# Shaping an antibody around a loop lysine

A lysine on a short loop between two strands marked the antibody's binding site on a DUF4232 domain-containing protein from *Streptomyces*. All structures and binding effects described here were predicted, not measured.

Target: MLSLAVLLGTVACGGHDSAANCGTSHLRWRLTRLTDKRPGAPAAMLTARNTGSQACALDGVPELDAQVGKAQGTTSKPKKGKAHRVVLDSGRTIDFPVFYDPHLAPDGYCFITADLDPSLYVTPPHPARHDYGASTQLTDAKGHHLKAQICEDTIQIGPPQPR

Starting antibody Fv: VH: EVQLQQSGPDLVKPGASVKISCKTSGYNFTDYFTHWVKQSHGKSLEWIGGILPEYGYKSYNQKFKDKATMTVDKSSSTGYMELRSLTSEDSAVYYCTRTFLERYSDNGKEYWGQGTLVTVSS VL: DIQMTQTTSSLSASLGDRVTITCSASQGVKIFLNWYQQKPDGTVKLLIYYVTKLQSGVPSRFSGSGSGTDYSLTISNLEPEDIATYYCQQGKTKPLTFGGGTKLEIK

Co-folded model of the target and the binder:
């Protein structure tokens, strides 16, 4: 392998340029509440870790589905801006800012997540057939599960953050 | 043992209202959504709405928002659905249901009441 | 609203047969697809939730599959108690909607 790869020069470069899309089975998600209340600040940060042994690509932003039992659901939209393809090496993480409105409007509706009912599902961009995503829960910085009030169809996910 | 016991059949006149009860037992009523579902004779199921007593959360199918009102009595673990301004198109069987929860617990199953027949007579 | 379509309204099969009931959605519903059984007496039970997960007490001869907009329920060895109408239901987007049902009869 190494001697053939040296002749072709493909081993290291091929891994990044040709990386397959990340699938749910090789990702671990964490959704952490952010405390910055400034206008336009994200409400939470969604972190993906590549738990597989191979590098994989995230081409766009993930989708977050919020459910409360079967009552209703809403799906996140990409925030304006282009999310460039990112190759995520084994064991590495990437962060996506998450925005939602926690305020109930008159005649509106909100979702409230509960500790005992996984109500948030994350799907990577360009999921393979039968990749249904994974459940996650909103946590504080110490990993304690939190209830989230996510109102109407307000969830947006922005392009990945540097670092 | 989880049970949802609905009130018995109602024969009502056009323009009147009816209030259907769903008495629950065997679980913590405030921790689960109660949904209401309509089935006209020989037709499919239609979701009316769902209510989560713990947080006062209600969600209605917009088709029914001017027809149905869901309420709960936490002290008796009973859900209610009132249908108003009845017409012959409201004649149907109405179900209450406790929705499933995706948990490790065996008590997360979905349960349905036996149904309540409402007949709106001309 | 997401429309759920079961194009086969009635289906006849013999005991022991493998039966597949299909359901399509007007837009993608991901994991949020459920299957219900309604017996002739009106009794309604959840069979399968989230595409593939059997509710406790449901026989293993029932299975579900699909993704995106196209889903199916399979009964691998048809039994007499399986006489019922089967509904798919999406829970991704309010309002929750059901398919028109597929009535299964045994020859």
């Amino acid at each position: 392998m190494l001697s053939l790869a040296v002749l072709l020069g493909t081993v290291a470069c091929g891994g990044h340029d040709s990386a397959a899309n990340c699938g749910t089975s090789h990702l671990r998600w964490r959704l952490t509440r952010l405390t910055d209340k400034r206008p336009g600040a994200p409400a939470a940060m969604l972190t993906a870790r590549n738990t597989g042994s191979q590098a994989c690509a995230l081409d766009g932003v993930p989708e977050l589905d919020a459910q409360v039992g079967k009552a209703q659901g809403t799906t996140s939209k990409p925030k304006k801006g282009k999310a460039h393809r990112v190759v995520l090496d084994s064991g590495r993480t990437i962060d996506f800012p998450v925005f939602y409105d926690p305020h109930l409007a008159p005649d509106g509706y909100c979702f409230i997540t509960a500790d005992l009912d996984p109500s948030l599902y994350v799907t990577p961009p360009h999921p393979a057939r039968h990749d249904y995503g994974a459940s996650t829960q909103l946590t504080d910085a110490k990993g304690h599960h939190l209830k989230a009030q996510i109102c109407e169809d307000t969830i947006q996910i922005g392009p990945p953050q540097p670092r | 043992e989880v049970q949802l016991q609905q009130s018995g059949p109602d024969l009502v006149k056009p323009g009147a209202s009816v209030k259907i009860s769903c008495k629950t037992s065997g679980y913590n009523f405030t921790d689960y959504f109660t949904h209401w579902v309509k089935q006209s004779h020989g037709k499919s199921l239609e979701w009316i709405g769902g209510i989560l007593p713990e947080y006062g959360y209600k969600s209605y199918n917009q088709k029914f928002k001017d027809k149905a009102t869901m309420t709960v009595d936490k002290s008796s673990s009973t859900g209610y659905m009132e249908l108003r301004s009845l017409t012959s198109e409201d004649s149907a069987v109405y179900y209450c249901t406790r929705t499933f929860l995706e948990r490790y617990s065996d008590n997360g199953k979905e349960y349905w009441g036996q149904g309540t027949l409402v007949t709106v007579s001309s | 609203d997401i429309q759920m379509t079961q194009t086969t309204s009635s289906l006849s099969a013999s005991l022991g047969d493998r039966v597949t009931i299909t359901c399509s959605a007007s837009q993608g519903v991901k994991i949020f697809l459920n299957w219900y059984q309604q017996k002739p007496d009106g009794t309604v039970k959840l069979l399968i939730y989230y595409v593939t997960k059997l509710q406790s007490g449901v026989p293993s001869r029932f299975s579900g599959s699909g993704s995106g907009t196209d889903y199916s329920l399979t009964i691998s060895n048809l039994e007499p108690e399986d006489i019922a109408t089967y509904y798919c239901q999406q829970g991704k987007t309010k309002p929750l909607t059901f398919g028109g049902g597929t009535k299964l009869e045994i020859k």

Antibody residues are labelled heavy or light and numbered sequentially along each chain; unlabelled residues, such as that lysine, Lys70, are the target's. Each design was built from and compared with the best so far, its parent.

## The Lys70 loop and neighbouring strands

The first design combined heavy Phe100Ser, Arg103Leu and Lys109Met in CDR-H3. The phenylalanine had rested against Lys70, the arginine had grazed Leu116, and the lysine had no lasting contact. The predicted effect was strongly negative, and the parent stayed. No reliable pose emerged to explain why.

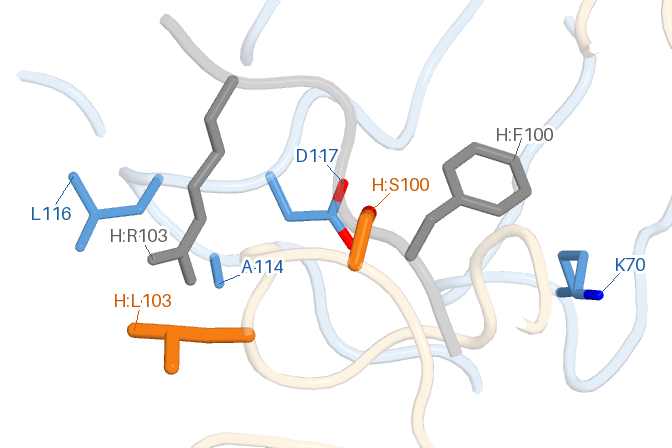
Heavy Phe100Ser and Arg103Leu overlaid on the parent's pose near Lys70 and Leu116, with old side chains gray, new ones orange and target residues blue. In every panel, a dashed line is a polar contact in that particular model; the text follows the consensus of the predictions, so the two can differ.

The second design carried heavy Tyr57Gln and Thr99Val with light Lys92Arg. The tyrosine had contacted Gln72 and Cys110, the threonine Lys70, and the lysine Asp65 and Thr75. The modelled interface improved, making this the parent. Heavy Gln57 hydrogen-bonded to the Cys110 backbone, and heavy Val99 stayed against Lys70. Light Arg92 added a salt bridge to Glu63, plausibly because its broad guanidinium group could span neighbouring carboxylates.

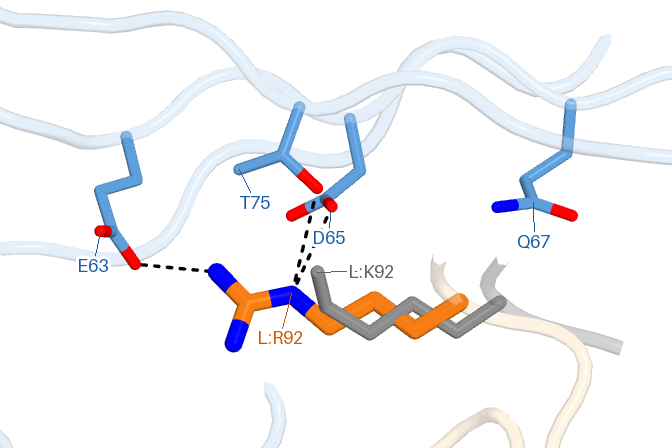
Light Lys92Arg beside Glu63, Asp65, Gln67 and Thr75.

Heavy Arg103Lys and light Ile31Trp replaced residues touching Asp117 and Tyr132, respectively. The pair was predicted to weaken binding greatly and was dropped. The lysine bonded to the Asp115 backbone, and the tryptophan reached Tyr121 as well as Tyr132. Light Val51 lost Tyr132, suggesting that the bulky ring had disturbed local packing.

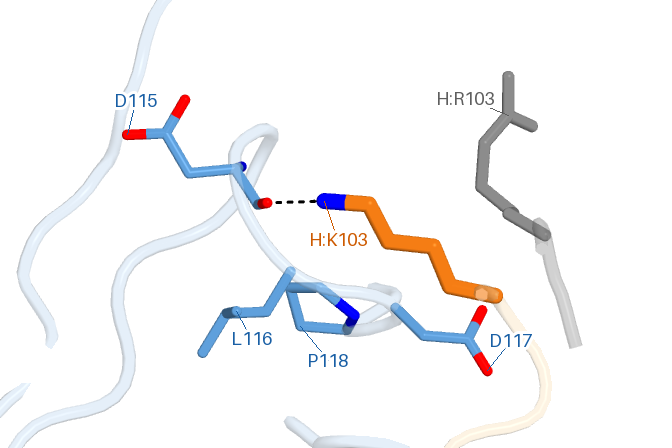
Heavy Arg103Lys beside Asp115, Leu116 and Asp117.

Next came heavy Leu101Pro, Asn107Asp and Lys109Met, where only the leucine had a steady partner, Asp117. The modelled interface deteriorated sharply, leaving the parent in place. The methionine reached Ala71, but the proline and aspartate only skimmed the target. Heavy Glu110 and light Tyr36 lost their bonds to Lys70, perhaps reflecting a rearranged CDR-H3.

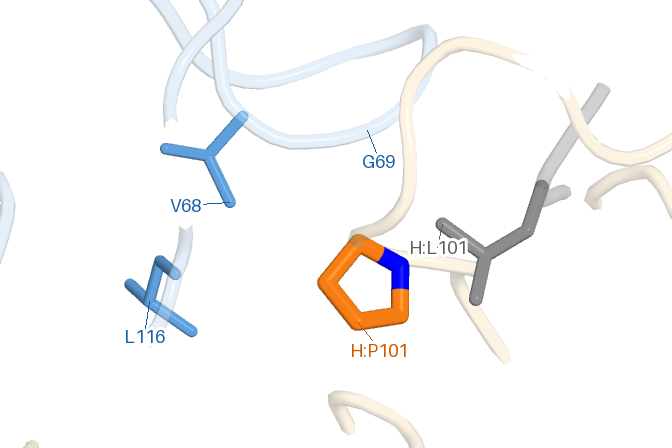
Heavy Leu101Pro near Val68, Gly69 and Leu116, with the parent overlaid on the new pose.

The fifth design joined heavy Lys58Arg to light Tyr50Lys and Val51Pro. The lysine had brushed Gly108 and Tyr109, the tyrosine had brushed Gly69, Lys70 and Tyr121, and the valine had met Tyr132. These substitutions were predicted to diminish binding and were discarded. The arginine remained peripheral, light Lys50 bonded to Tyr121, and the proline kept Tyr132. Backbone hydrogen bonds from heavy Arg103 to Asp117 and light Arg92 to Gln67 disappeared, possibly outweighing the gain.

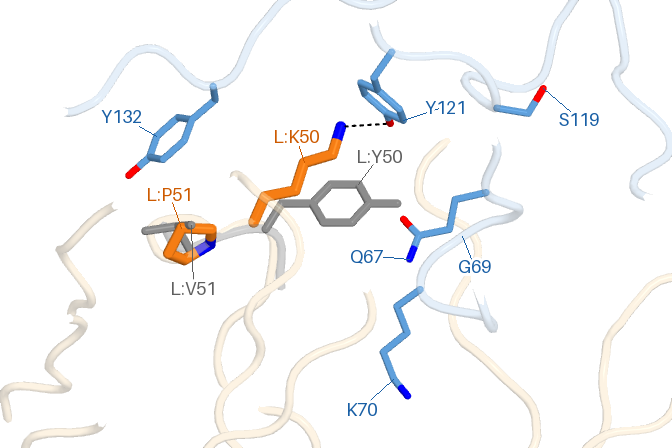
Light Tyr50Lys and Val51Pro near Gly69, Lys70, Tyr121 and Tyr132.

Heavy Phe100Ser and Arg103Leu then returned alongside light Gly91Ser. In this parent, the phenylalanine contacted Lys70, the arginine Asp117, and the glycine Gln67. The predicted effect was positive, and all three were kept. Heavy Ser100 made only glancing contact, while heavy Leu103 and light Ser91 and Tyr49 settled against Lys70. The smaller serine may have made room for others along the lysine's hydrocarbon stem. Both the parent and the third substitution differed from the first design, so the contrast could not be assigned to either.

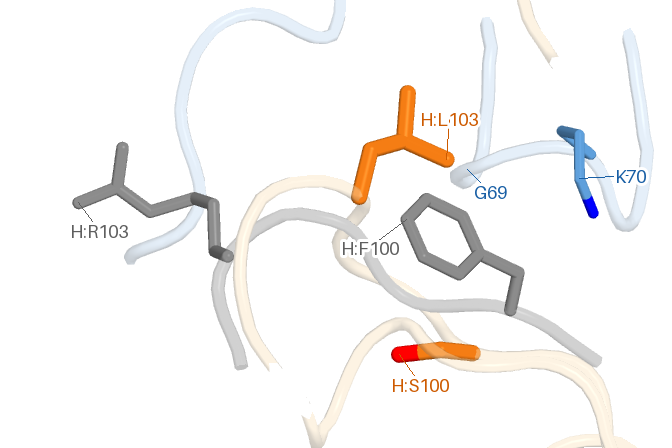
Heavy Phe100Ser and Arg103Leu near Gly69 and Lys70, with the parent overlaid on the new pose.

## The flanks of the loop

Heavy Gln57Tyr and Val99Thr with light Arg92Lys restored three starting residues. The glutamine had touched Tyr109 and Cys110, the valine Ala71, and the arginine Glu63, Asp65, Gln67 and Thr75. The reversal was predicted to weaken binding substantially and was rejected. The lysine retained both salt bridges and the tyrosine bonded to the target backbone, but heavy Thr99 and Phe33 loosened from Ala71. Poorer nonpolar packing therefore seemed a likelier cause than lost charge pairing.

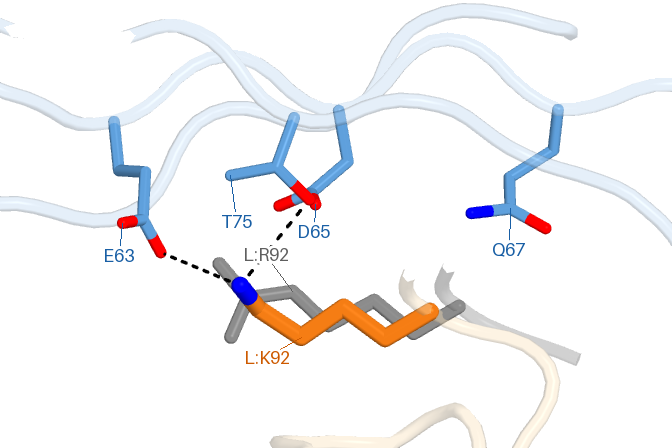
Light Arg92Lys among Glu63, Asp65, Gln67 and Thr75.

The eighth design introduced heavy Phe33Tyr and Glu110Ile with light Asn34Trp. The phenylalanine had covered Val68, Ala71 and Gln72, the glutamate had formed a salt bridge with Lys70, and the asparagine had lain against that lysine. Predicted binding was essentially unchanged, so the parent stood. The tyrosine kept only Ala71, while isoleucine and tryptophan both met Lys70. Nonpolar contact and new backbone bonds to the loop may have offset the missing salt bridge.

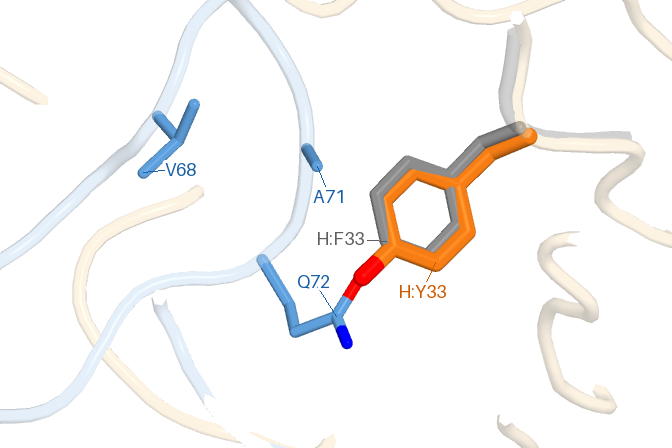
Heavy Phe33Tyr beside Val68, Ala71 and Gln72.

Light Phe32Ala and Tyr50Asn removed two rings, the first lying across Asp65, Gln67 and Tyr121, the second hydrogen-bonded to the Gly69 backbone. The predicted effect was severely negative, and neither was kept. The complex could not be modelled reliably; the shorter side chains may have left too little surface against the target.

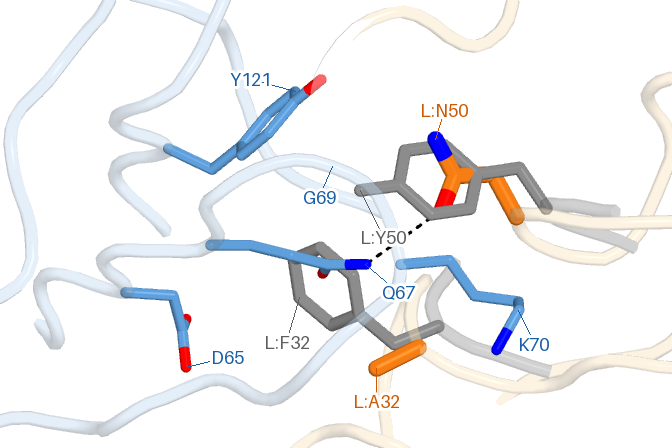
Light Phe32Ala and Tyr50Asn near Asp65, Gln67, Gly69 and Tyr121.

Heavy Glu54Leu, at a position without steady contact, accompanied heavy Leu101Pro, where the leucine now touched Val68. This design was predicted to boost binding and became the parent. Heavy Leu54 remained unengaged, but the backbones of heavy Pro101 and Tyr104 bonded to Gly69 and Asp117, respectively. Proline's rigidity may have suited the remodelled CDR-H3, although the fourth design showed that it was no general benefit.

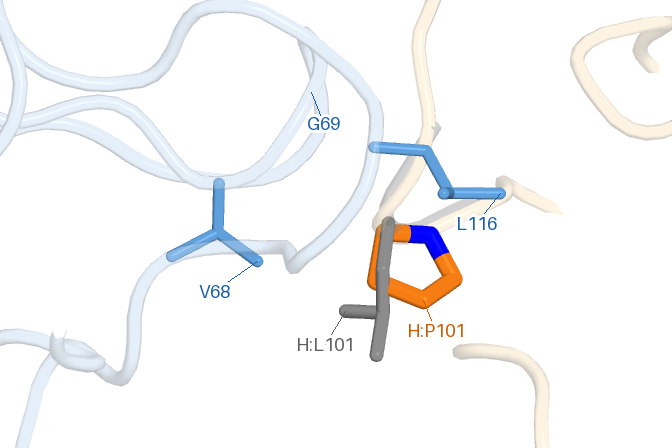
Heavy Leu101Pro beside Val68, Gly69 and Leu116.

## The Ile112 and Asp117 side

Heavy Tyr55Phe and Val99Ser with light Tyr49Arg altered residues resting on Ile112, Ala71 and Lys70, respectively. The modelled interface deteriorated markedly, and the parent was retained. Phenylalanine preserved the Ile112 contact, but serine lost Ala71 and arginine found no stable partner. A positive charge near Lys70 and a polar group in place of valine were both plausible liabilities.

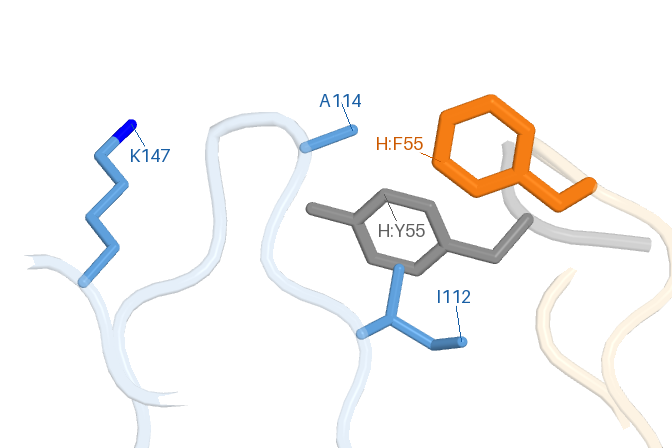
Heavy Tyr55Phe near Ile112, Ala114 and Lys147.

The twelfth design combined heavy Tyr104Asn with light Tyr49Ser and Gln89Thr. The tyrosines had contacted Asp117 and Lys70, respectively; the glutamine had no steady partner. Together they were predicted to diminish binding and were set aside. The asparagine and threonine made no lasting contact, and the serine only grazed Lys70, suggesting that the rings had supplied useful reach.

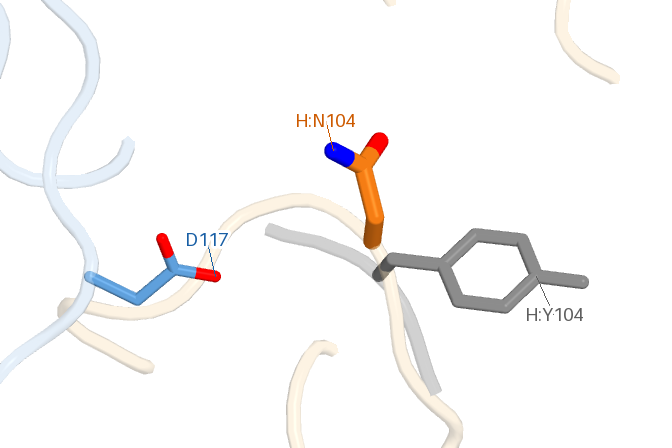
Heavy Tyr104Asn near Asp117.

Heavy Tyr55Trp, Ser59Asn and Glu110Asp followed. The tyrosine had touched Ile112, the serine Gln72 and Tyr109, and the glutamate Lys70. The predicted effect was neutral, so the parent remained. Tryptophan added Val68 and asparagine kept the serine's partners, while the shorter aspartate lost Lys70. That salt bridge again appeared dispensable, although the other substitutions may have compensated.

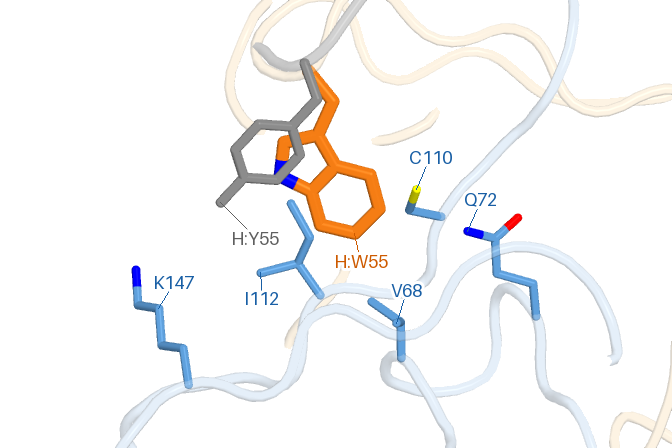
Heavy Tyr55Trp near Val68, Cys110 and Ile112.

Heavy Ser100Pro and Leu103Phe were combined with light Arg92Lys. The serine had skimmed the Lys70 loop, the leucine had contacted Gly69 and Asp117, and the arginine had engaged Glu63, Asp65, Gln67 and Thr75. The design was predicted to weaken binding considerably and was not adopted. Phenylalanine kept the leucine's partners and lysine kept the salt bridges, but light-chain bonds to Gln67 and Gly69 vanished. A second consecutive proline may have strained CDR-H3; the contacts did not settle the cause.

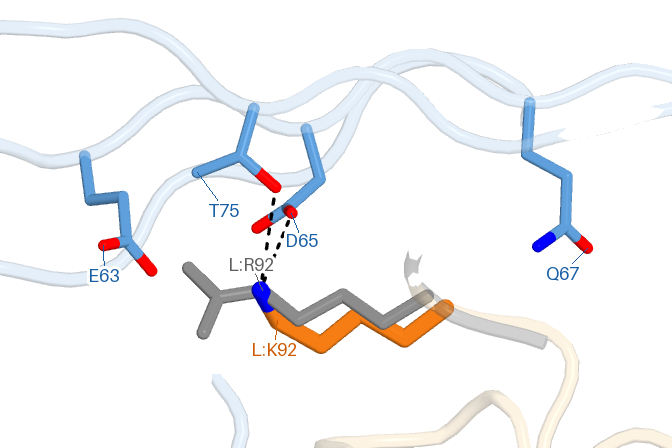
Light Arg92Lys facing Glu63, Asp65, Gln67 and Thr75.

## The whole interface

The tenth design was best overall, with a confidently modelled interface and much stronger predicted binding than the start. It carried heavy Glu54Leu, Tyr57Gln, Thr99Val, Phe100Ser, Leu101Pro and Arg103Leu, plus light Gly91Ser and Lys92Arg.

Its sequence: VH: EVQLQQSGPDLVKPGASVKISCKTSGYNFTDYFTHWVKQSHGKSLEWIGGILPLYGQKSYNQKFKDKATMTVDKSSSTGYMELRSLTSEDSAVYYCTRVSPELYSDNGKEYWGQGTLVTVSS VL: DIQMTQTTSSLSASLGDRVTITCSASQGVKIFLNWYQQKPDGTVKLLIYYVTKLQSGVPSRFSGSGSGTDYSLTISNLEPEDIATYYCQQSRTKPLTFGGGTKLEIK

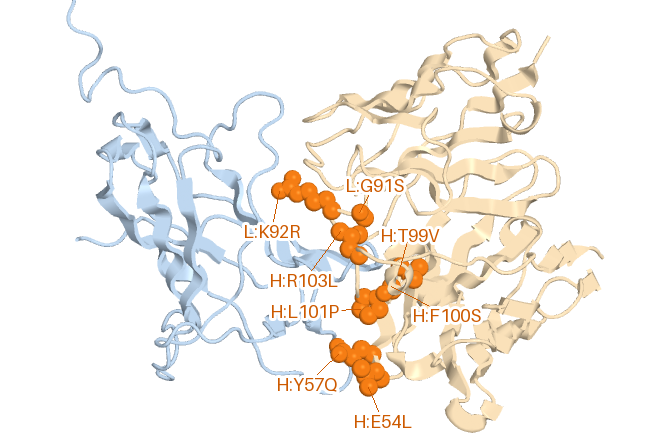
The final complex, with the target pale blue, the antibody pale orange and side chains differing from the start as orange spheres.

No substitution was tested alone, so the lessons concern combinations. The predictions favored uncharged packing around the Gly69–Ala71 loop from heavy Phe33, Val99 and Leu103 and light Tyr49, with small heavy Ser100 and light Ser91 nearby and heavy Pro101 bonding to the backbone. Glu63 and Asp65 were best met by positive side chains, light Lys30 and Arg92. On the flanks, the favored design placed heavy Gln57 at the Cys110 backbone, an aromatic at heavy 55 against Ile112, and heavy Tyr104 against Asp117.

The predictions disfavored combinations that removed the rings at light 32, 49 or 50, enlarged light 31, made heavy 99 polar again or returned light 92 to lysine. Close packing around Lys70 appeared to matter more than pairing its charge.